Researcher: The target is the Ragulator complex protein LAMTOR4 homolog from Anthozoa: MAGSTYGLDKIAGVQGYLVVNPDGAVLASSGDLENDEKTAGVIVDMLQTASMIPLSGDSSHSLKRLSVHFGNFVLMATVTNQRIFIVKRPTTETE

The starting antibody Fv, numbered sequentially along each chain, is: VH: EVQLVQSGAEVKKPGASVKVSCKASGYTISLYATYWVRQAPGQGLEWIGEINKFYGYINFNEKFKSRATLTVDTSTSTAYLELSSLRSEDTAVYYCARMGRPFYWGQGTLVTVSS VL: DIQMTQSPSSLSASVGDRVTITCKASQNVGGALAWFQQKPGKAPKGLIRSAKILLSGVPSRFSGSGSGTDFTLTISSLQPEDFATYYCQQSFDYPYTFGQGTKVEIK

In silico complex, binder last:
Amino acid sequence: MAGSTYGLDKIAGVQGYLVVNPDGAVLASSGDLENDEKTAGVIVDMLQTASMIPLSGDSSHSLKRLSVHFGNFVLMATVTNQRIFIVKRPTTETE
Amino acid sequence: EVQLVQSGAEVKKPGASVKVSCKASGYTISLYATYWVRQAPGQGLEWIGEINKFYGYINFNEKFKSRATLTVDTSTSTAYLELSSLRSEDTAVYYCARMGRPFYWGQGTLVTVSS
Amino acid sequence: DIQMTQSPSSLSASVGDRVTITCKASQNVGGALAWFQQKPGKAPKGLIRSAKILLSGVPSRFSGSGSGTDFTLTISSLQPEDFATYYCQQSFDYPYTFGQGTKVEIK
């Protein structure tokens, strides 16, 4: 239900999703990621750790996307509109 | 351990400004949103706004937007709420909080606005 | 703004009672709902996040349910330390808003 607000339930191949606010609260979830607070927390922590990557002087550029690749699936996190969208989908044959 | 320690109580006249501080320890303040919430005597909780240095945004309840300023000083690990053009109805306990997993709240700062 | 309406505004209960507090949102907030407990003179304390997730250190007698517009906080067996005011809060859309509170008193 909540995924229909963001169009996440219409993405082909989606096995599950999370919508998370920047503080780590799960705003919406579905499928394999239904109420998966642990995955949400780990992804949020990874995004925060990635902020420590030394960037040349221009702080206006922020992290937009993080992909975590497992054997048979990928977790793709996208940061937009002060929300974090995490989608679980199968690994493609071509990668 | 995570702690949020706020500045002491303030007594102000109508039309003045107040600046409440919120010192964070036990975490990196720039990685989390700091929320500001107030509670008038005998009343419920009212969200004022938030500042998130990590994602680079500030959001306000529109009620306060023209009078409130939120800042964070990363070198002192301190968040600030400044509220100007005070009125008697601004009398309240002001809280800072880090929301999420888990929730941490400051002890509150009583601001009294009276003539 | 999204209005959060709690029911009841107050209730009296005995130790051991099952207590249910409801929170209704004026529009769909998904699962973006938290519950807080507040005792007089103290800052609020988080109980539940994401509608259903019990925070660390919160007794298991507390539980949350619901999604969308209708949410419930349940205390399965009320204890003396549970007499407090309870607030729900939505974090789906700005401004974030709280319910008006539900005061739980000893009968």

Modeller: All structures and binding effects here are computed predictions, not measurements.

Researcher: Is combining VH p.Asn52Lys, VH p.Arg101Leu and VL p.Ile53Lys favourable for binding?

Modeller: No, it is predicted to be unfavourable. Leucine cannot keep the salt bridge from VH Arg101 to target Asp45, but the variant has no reliable pose, and no single mutation can be blamed. The starting design remains the incumbent.

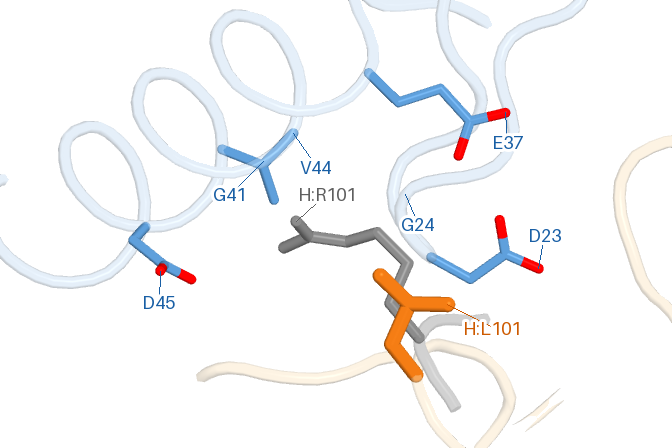
VH p.Arg101Leu near target Asp23, Gly41 and Asp45, with the old side chain gray, the new orange and target residues blue. Throughout, dashed lines are the polar contacts of just the one model drawn; only those that persist from model to model count as bonds in the text.

Researcher: Does VL p.Phe92Tyr compromise recognition of the target?

Modeller: No, predicted recognition is essentially unaffected. Tyrosine keeps this CDR-L3 position's backbone hydrogen bond to target Arg83 and adds packing against target Ala2 and Leu27, without displacing the incumbent.

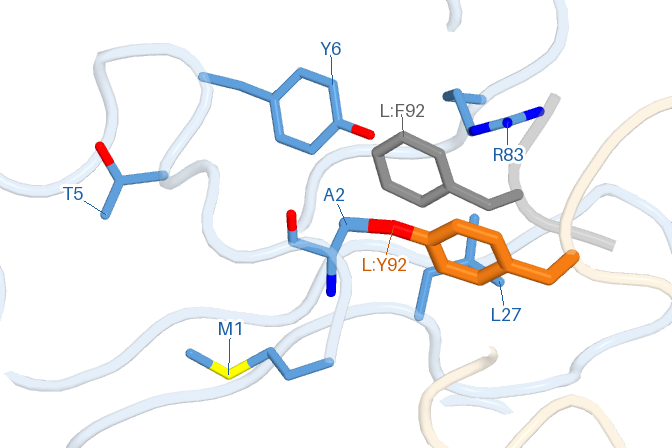
VL p.Phe92Tyr beside target Ala2, Leu27 and Arg83.

Researcher: Which way does VL p.Ile53Leu shift affinity?

Modeller: Neither way; predicted affinity is about unchanged. The similarly sized leucine still rests against target Glu37 and also reaches target Asn35. The incumbent stays.

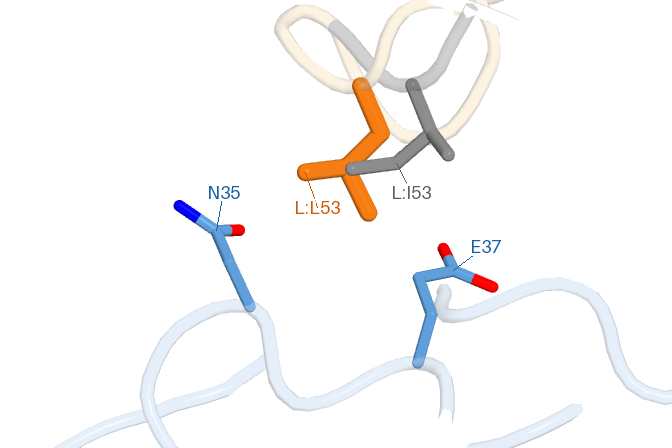
VL p.Ile53Leu with target Asn35 and Glu37.

Researcher: Are VH p.Phe54Asn, VH p.Arg101Thr and VL p.Lys52Asn favourable together?

Modeller: They are predicted to be neutral, and are not kept. VH Asn54 trades packing on target Leu47, Gln48 and Ser51 for a hydrogen bond to that serine. VH Thr101 loses the bridge to target Asp45, and VL Asn52 makes no lasting contact. The bridge seems dispensable in this combination.

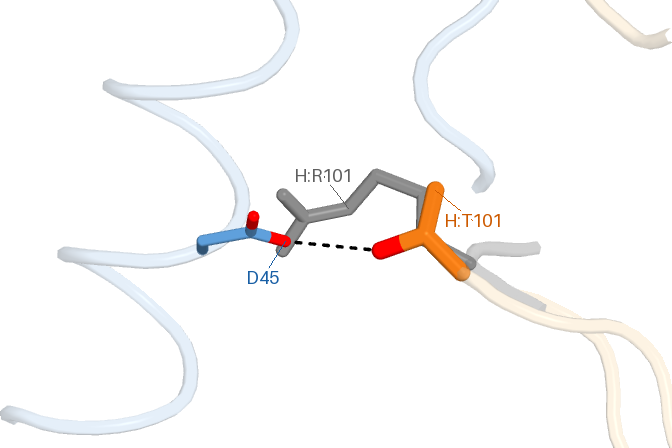
VH p.Arg101Thr near target Asp45, with the old binder laid onto the new pose.

Researcher: Does VH p.Tyr55Phe compromise recognition?

Modeller: No, modelled recognition holds steady. The ring still meets target Pro22 and Val79 and adds target Ile84, suggesting that this hydrophobic patch does not need the hydroxyl. The incumbent stands.

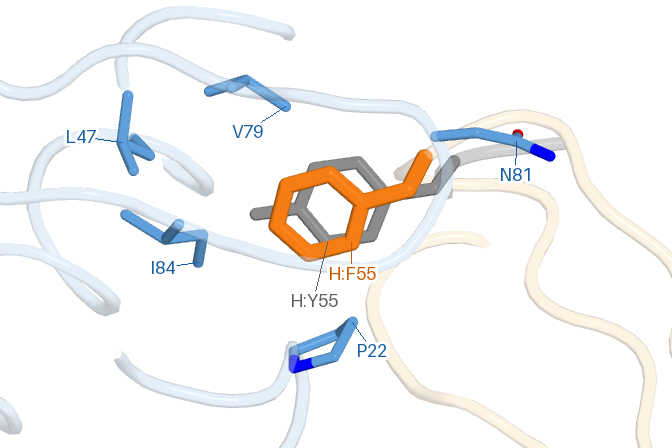
VH p.Tyr55Phe among target Pro22, Val79 and Ile84.

Researcher: Predict the direction in which VH p.Met99Arg shifts affinity.

Modeller: Upward; predicted affinity rises, making this the incumbent. Methionine in CDR-H3 only grazes target Asp23, whereas arginine lies against it and forms a salt bridge. That aspartate loses contact with VH Tyr35 but also escapes the like charge of VH Glu50. Backbone hydrogen bonds appear from VL Gly31 to target Val26 and from VL Ser91 to target Asn21. Better charge pairing probably drives the gain.

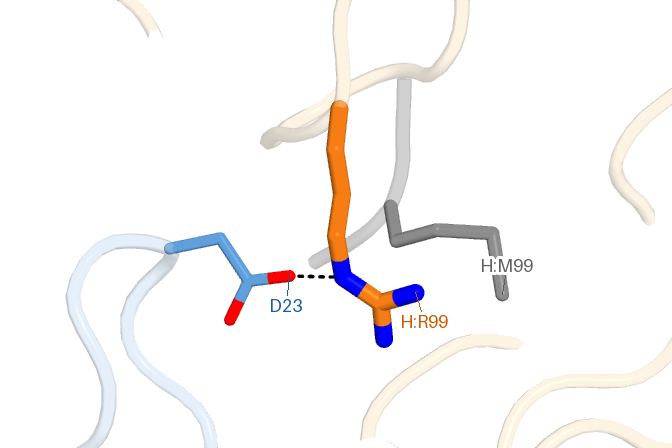
VH p.Met99Arg beside target Asp23.

Researcher: Is a trial of VL p.Ile53Lys, p.Phe92Trp and p.Tyr94Trp favourable?

Modeller: No, the prediction is unfavourable, so the incumbent stays. The tryptophans retain contacts with target Leu27, Gln82 and Arg83, and the lysine leans on target Glu37. The backbone bond to target Val26 and a salt bridge from VL Asp93 to target Arg83 disappear, but other polar contacts form, leaving the cause unclear.

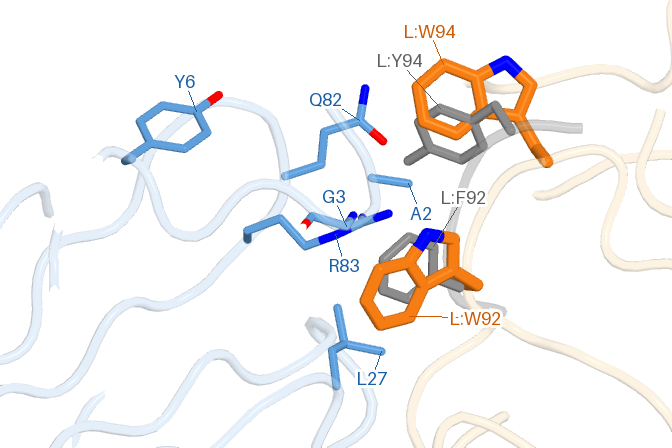
VL p.Phe92Trp and p.Tyr94Trp with target Leu27, Gln82 and Arg83.

Researcher: Do VH p.Phe54Arg, p.Tyr55Trp and p.Tyr57Phe compromise recognition?

Modeller: No, computed recognition is much the same, and none is kept. VH Arg54 retains only target Ser51, VH Trp55 retains only target Val79, and the ring at VH 57 moves from target Gln82 to Asn81. This stretch of CDR-H2 appears tolerant.

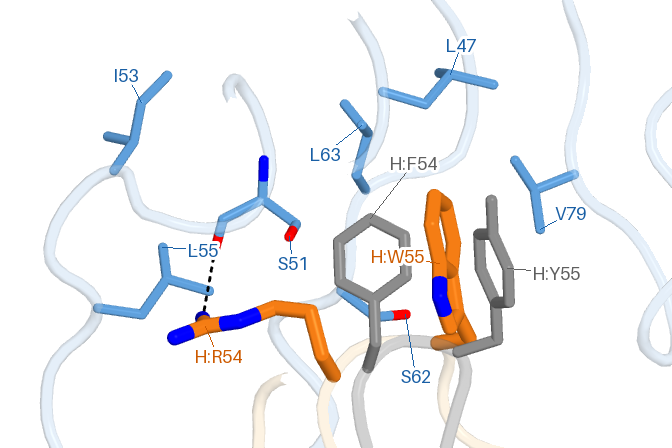
VH p.Tyr55Trp and p.Phe54Arg near target Leu47, Ser51 and Val79.

Researcher: Where do VL p.Gly31Ile, p.Ala32Tyr and p.Arg49Pro take affinity?

Modeller: Downward; predicted affinity drops sharply, and they are discarded. No dependable pose emerges. VL Ala32 sits close to target Asn21 and Ala25 through Leu27, where tyrosine may not fit, while proline could distort the VL framework. This trial cannot separate those possibilities.

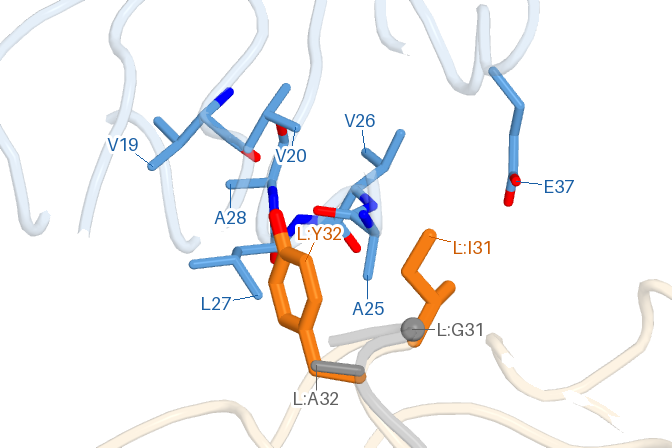
VL p.Ala32Tyr and p.Gly31Ile, laid onto the earlier design's pose, near target Ala25, Val26 and Leu27.

Researcher: Are VL p.Ser50Thr, p.Ser91Asp and p.Phe92Leu a favourable set?

Modeller: No, they are predicted to be strongly unfavourable, and the incumbent holds. VL Ser91 hydrogen-bonds to target Asn21, and aspartate might put an unwelcome charge beside that acidic loop. With simultaneous mutations and no trustworthy pose, that remains a guess.

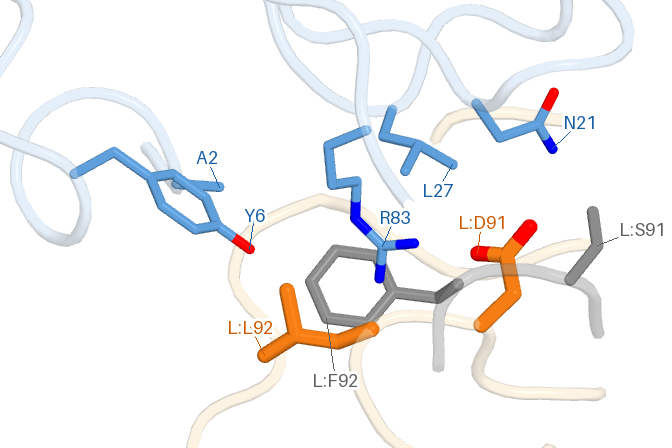
VL p.Phe92Leu and p.Ser91Asp with target Asn21, Leu27 and Arg83.

Researcher: Do VH p.Tyr32His, VL p.Ala32Leu and VL p.Ser50Ile compromise recognition?

Modeller: Yes, predicted recognition suffers badly, so they are dropped. The variant cannot be placed with confidence. In the incumbent, VH Tyr32 brushes target Gln48, while VL Ala32 and Ser50 skim the target loop around Ala25. Larger side chains may crowd that loop.

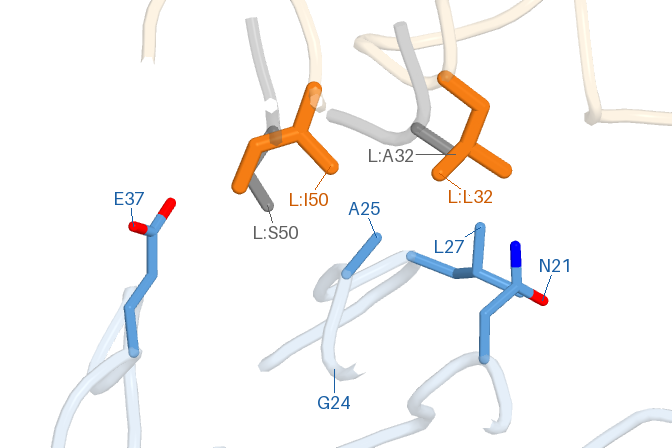
VL p.Ala32Leu and p.Ser50Ile near target Gly24, Ala25 and Glu37.

Researcher: On the present incumbent, which way does VL p.Phe92Tyr move affinity?

Modeller: Neither way; expected affinity is about the same. Both rings lie against target Leu27, and the backbone bond to target Arg83 persists, so the hydroxyl seems to add little. Phenylalanine stays.

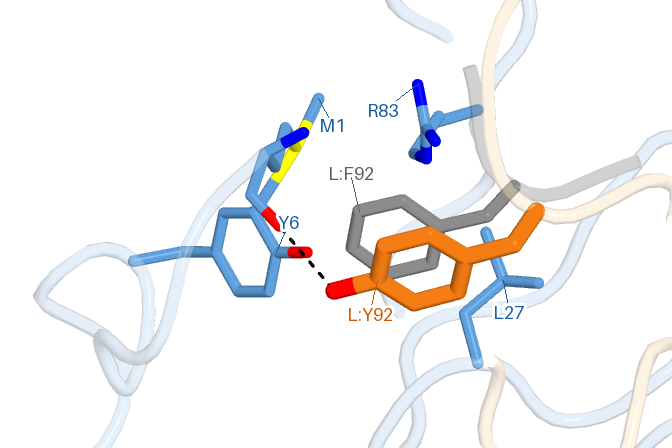
VL p.Phe92Tyr with target Tyr6, Leu27 and Arg83.

Researcher: Is VL p.Ser50Tyr favourable on its own?

Modeller: No, it is predicted to be highly unfavourable, and serine stays. No convincing pose forms. Serine lightly touches target Gly24, Ala25 and Glu37, probably in a space too tight for a ring. Threonine and isoleucine here also belong to poorly faring variants, so light contact need not mean spare room.

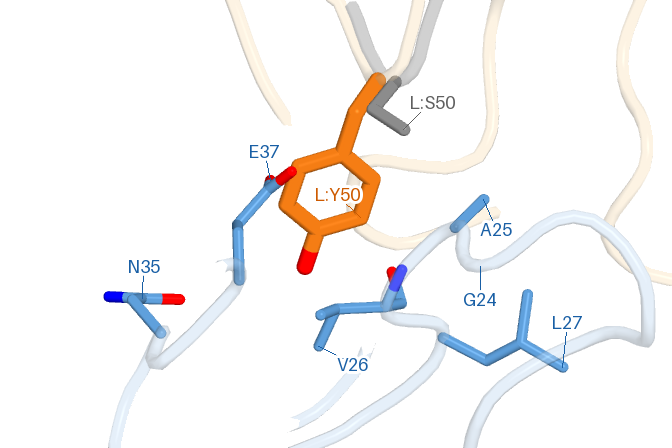
VL p.Ser50Tyr, laid onto the earlier design's pose, near target Gly24, Ala25 and Glu37.

Researcher: Does VH p.Arg99Tyr compromise recognition?

Modeller: Yes, modelled recognition weakens, so arginine stays. Tyrosine still presses against target Asp23 but cannot form the salt bridge, and the backbone bond to target Val26 goes too, though VL gains polar contacts with target Glu37. Since methionine and tyrosine both trail arginine, the positive charge probably matters.

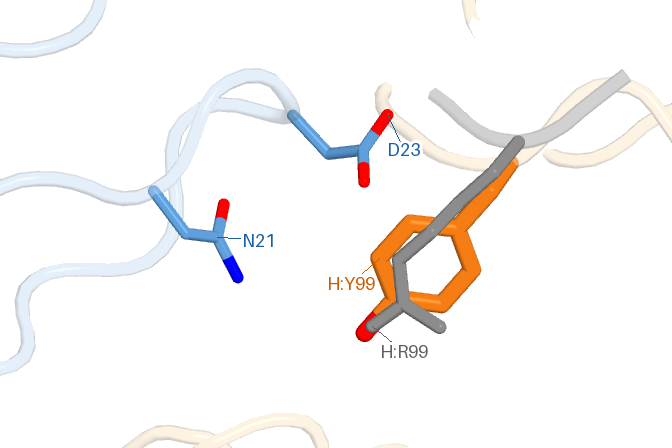
VH p.Arg99Tyr beside target Asn21 and Asp23.

Researcher: Predict how VH p.Ala33Gly, VH p.Phe103His and VL p.Gly31Leu shift affinity.

Modeller: Upward; predicted affinity rises, and all three enter the incumbent. VL Leu31 keeps the backbone bond to target Val26 and adds packing against target Val26, Asn35 and Glu37. VH His103 now grazes target Asp23, VH Gly33 makes no stable contact, and VL Asp93 loses its bridge to target Arg83. The leucine's added surface is a plausible contributor, but no trial isolates it.

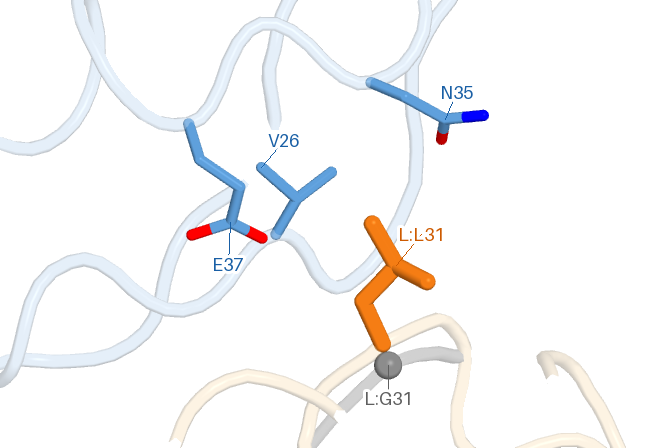
VL p.Gly31Leu with target Val26, Asn35 and Glu37.

Researcher: Is VH p.Phe54Leu a favourable mutation?

Modeller: Yes, it is predicted to be favourable, and joins the incumbent. Phenylalanine covers Leu47, Gln48 and Ser51 on the target helix, whereas leucine keeps only Gln48. The contacts do not explain the gain.

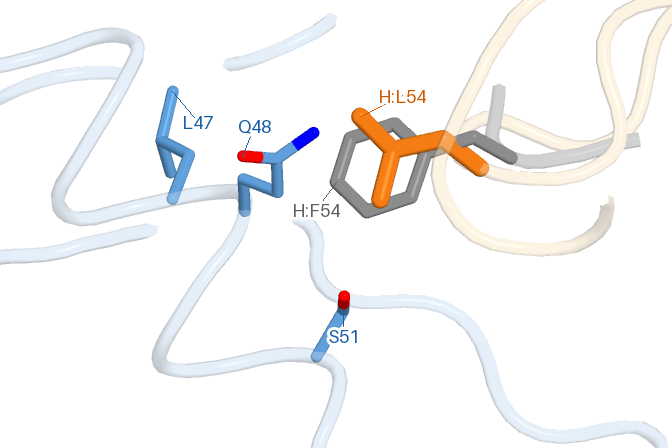
VH p.Phe54Leu beside target Leu47, Gln48 and Ser51.

Researcher: Does VL p.Phe92Asn compromise recognition?

Modeller: No, predicted recognition is about level, and the incumbent remains. Asparagine preserves the contact with target Leu27 and the backbone bond to target Arg83, adding another hydrogen bond to that arginine. An aromatic ring seems optional here.

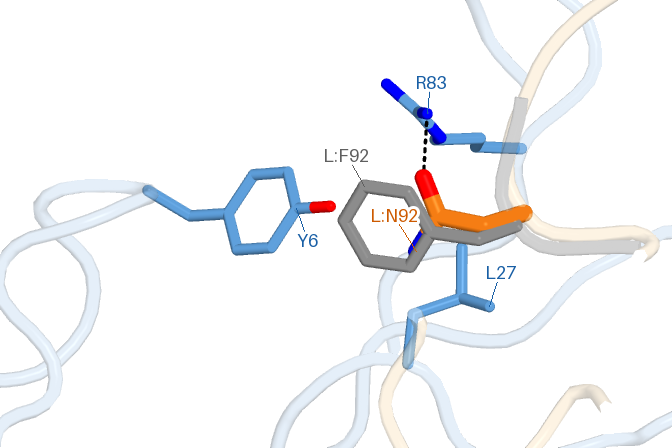
VL p.Phe92Asn near target Tyr6, Leu27 and Arg83.

Researcher: Which design is best overall?

Modeller: The one carrying VH p.Ala33Gly, p.Phe54Leu, p.Met99Arg and p.Phe103His with VL p.Gly31Leu. It is predicted to bind far better than the start, with a confidently modelled interface: VH: EVQLVQSGAEVKKPGASVKVSCKASGYTISLYGTYWVRQAPGQGLEWIGEINKLYGYINFNEKFKSRATLTVDTSTSTAYLELSSLRSEDTAVYYCARRGRPHYWGQGTLVTVSS VL: DIQMTQSPSSLSASVGDRVTITCKASQNVGLALAWFQQKPGKAPKGLIRSAKILLSGVPSRFSGSGSGTDFTLTISSLQPEDFATYYCQQSFDYPYTFGQGTKVEIK

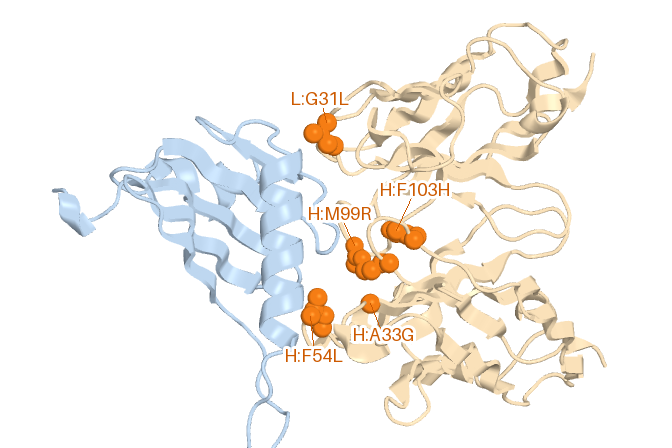
The final complex, with the target pale blue, the binder pale orange and side chains that differ from the start as orange spheres.

Researcher: What does this target want from a binder?

Modeller: The predictions favour surrounding target Asp23 with positive charge and hydrogen-bond donors. Arginine at VH 99 has the clearest support. In the final model, the VH Gly100 backbone, VH Arg101 and VH His103 also bond to that residue, and VH Arg101 bridges to target Asp45.

Around this centre, they favour leucine at VH 54 against target Gln48 and accept various aromatics at VH 55 by target Val79. VH Leu31 and Tyr32 also meet target Gln48, while VH Tyr57 and VL Tyr94 rest on target Gln82. Backbone bonds join VL 31, 91 and 92 to target Val26, Asn21 and Arg83 respectively, with leucine accommodated at VL 31, serine retained at VL 91 and some freedom at VL 92.

The predictions argue against losing the charge at VH 99 or putting a bulky side chain at VL 50. Less certainly, because the evidence comes from combined mutations, they disfavour enlarging VL Ala32 or introducing proline at VL 49, lysine at VL 53 or aspartate at VL 91.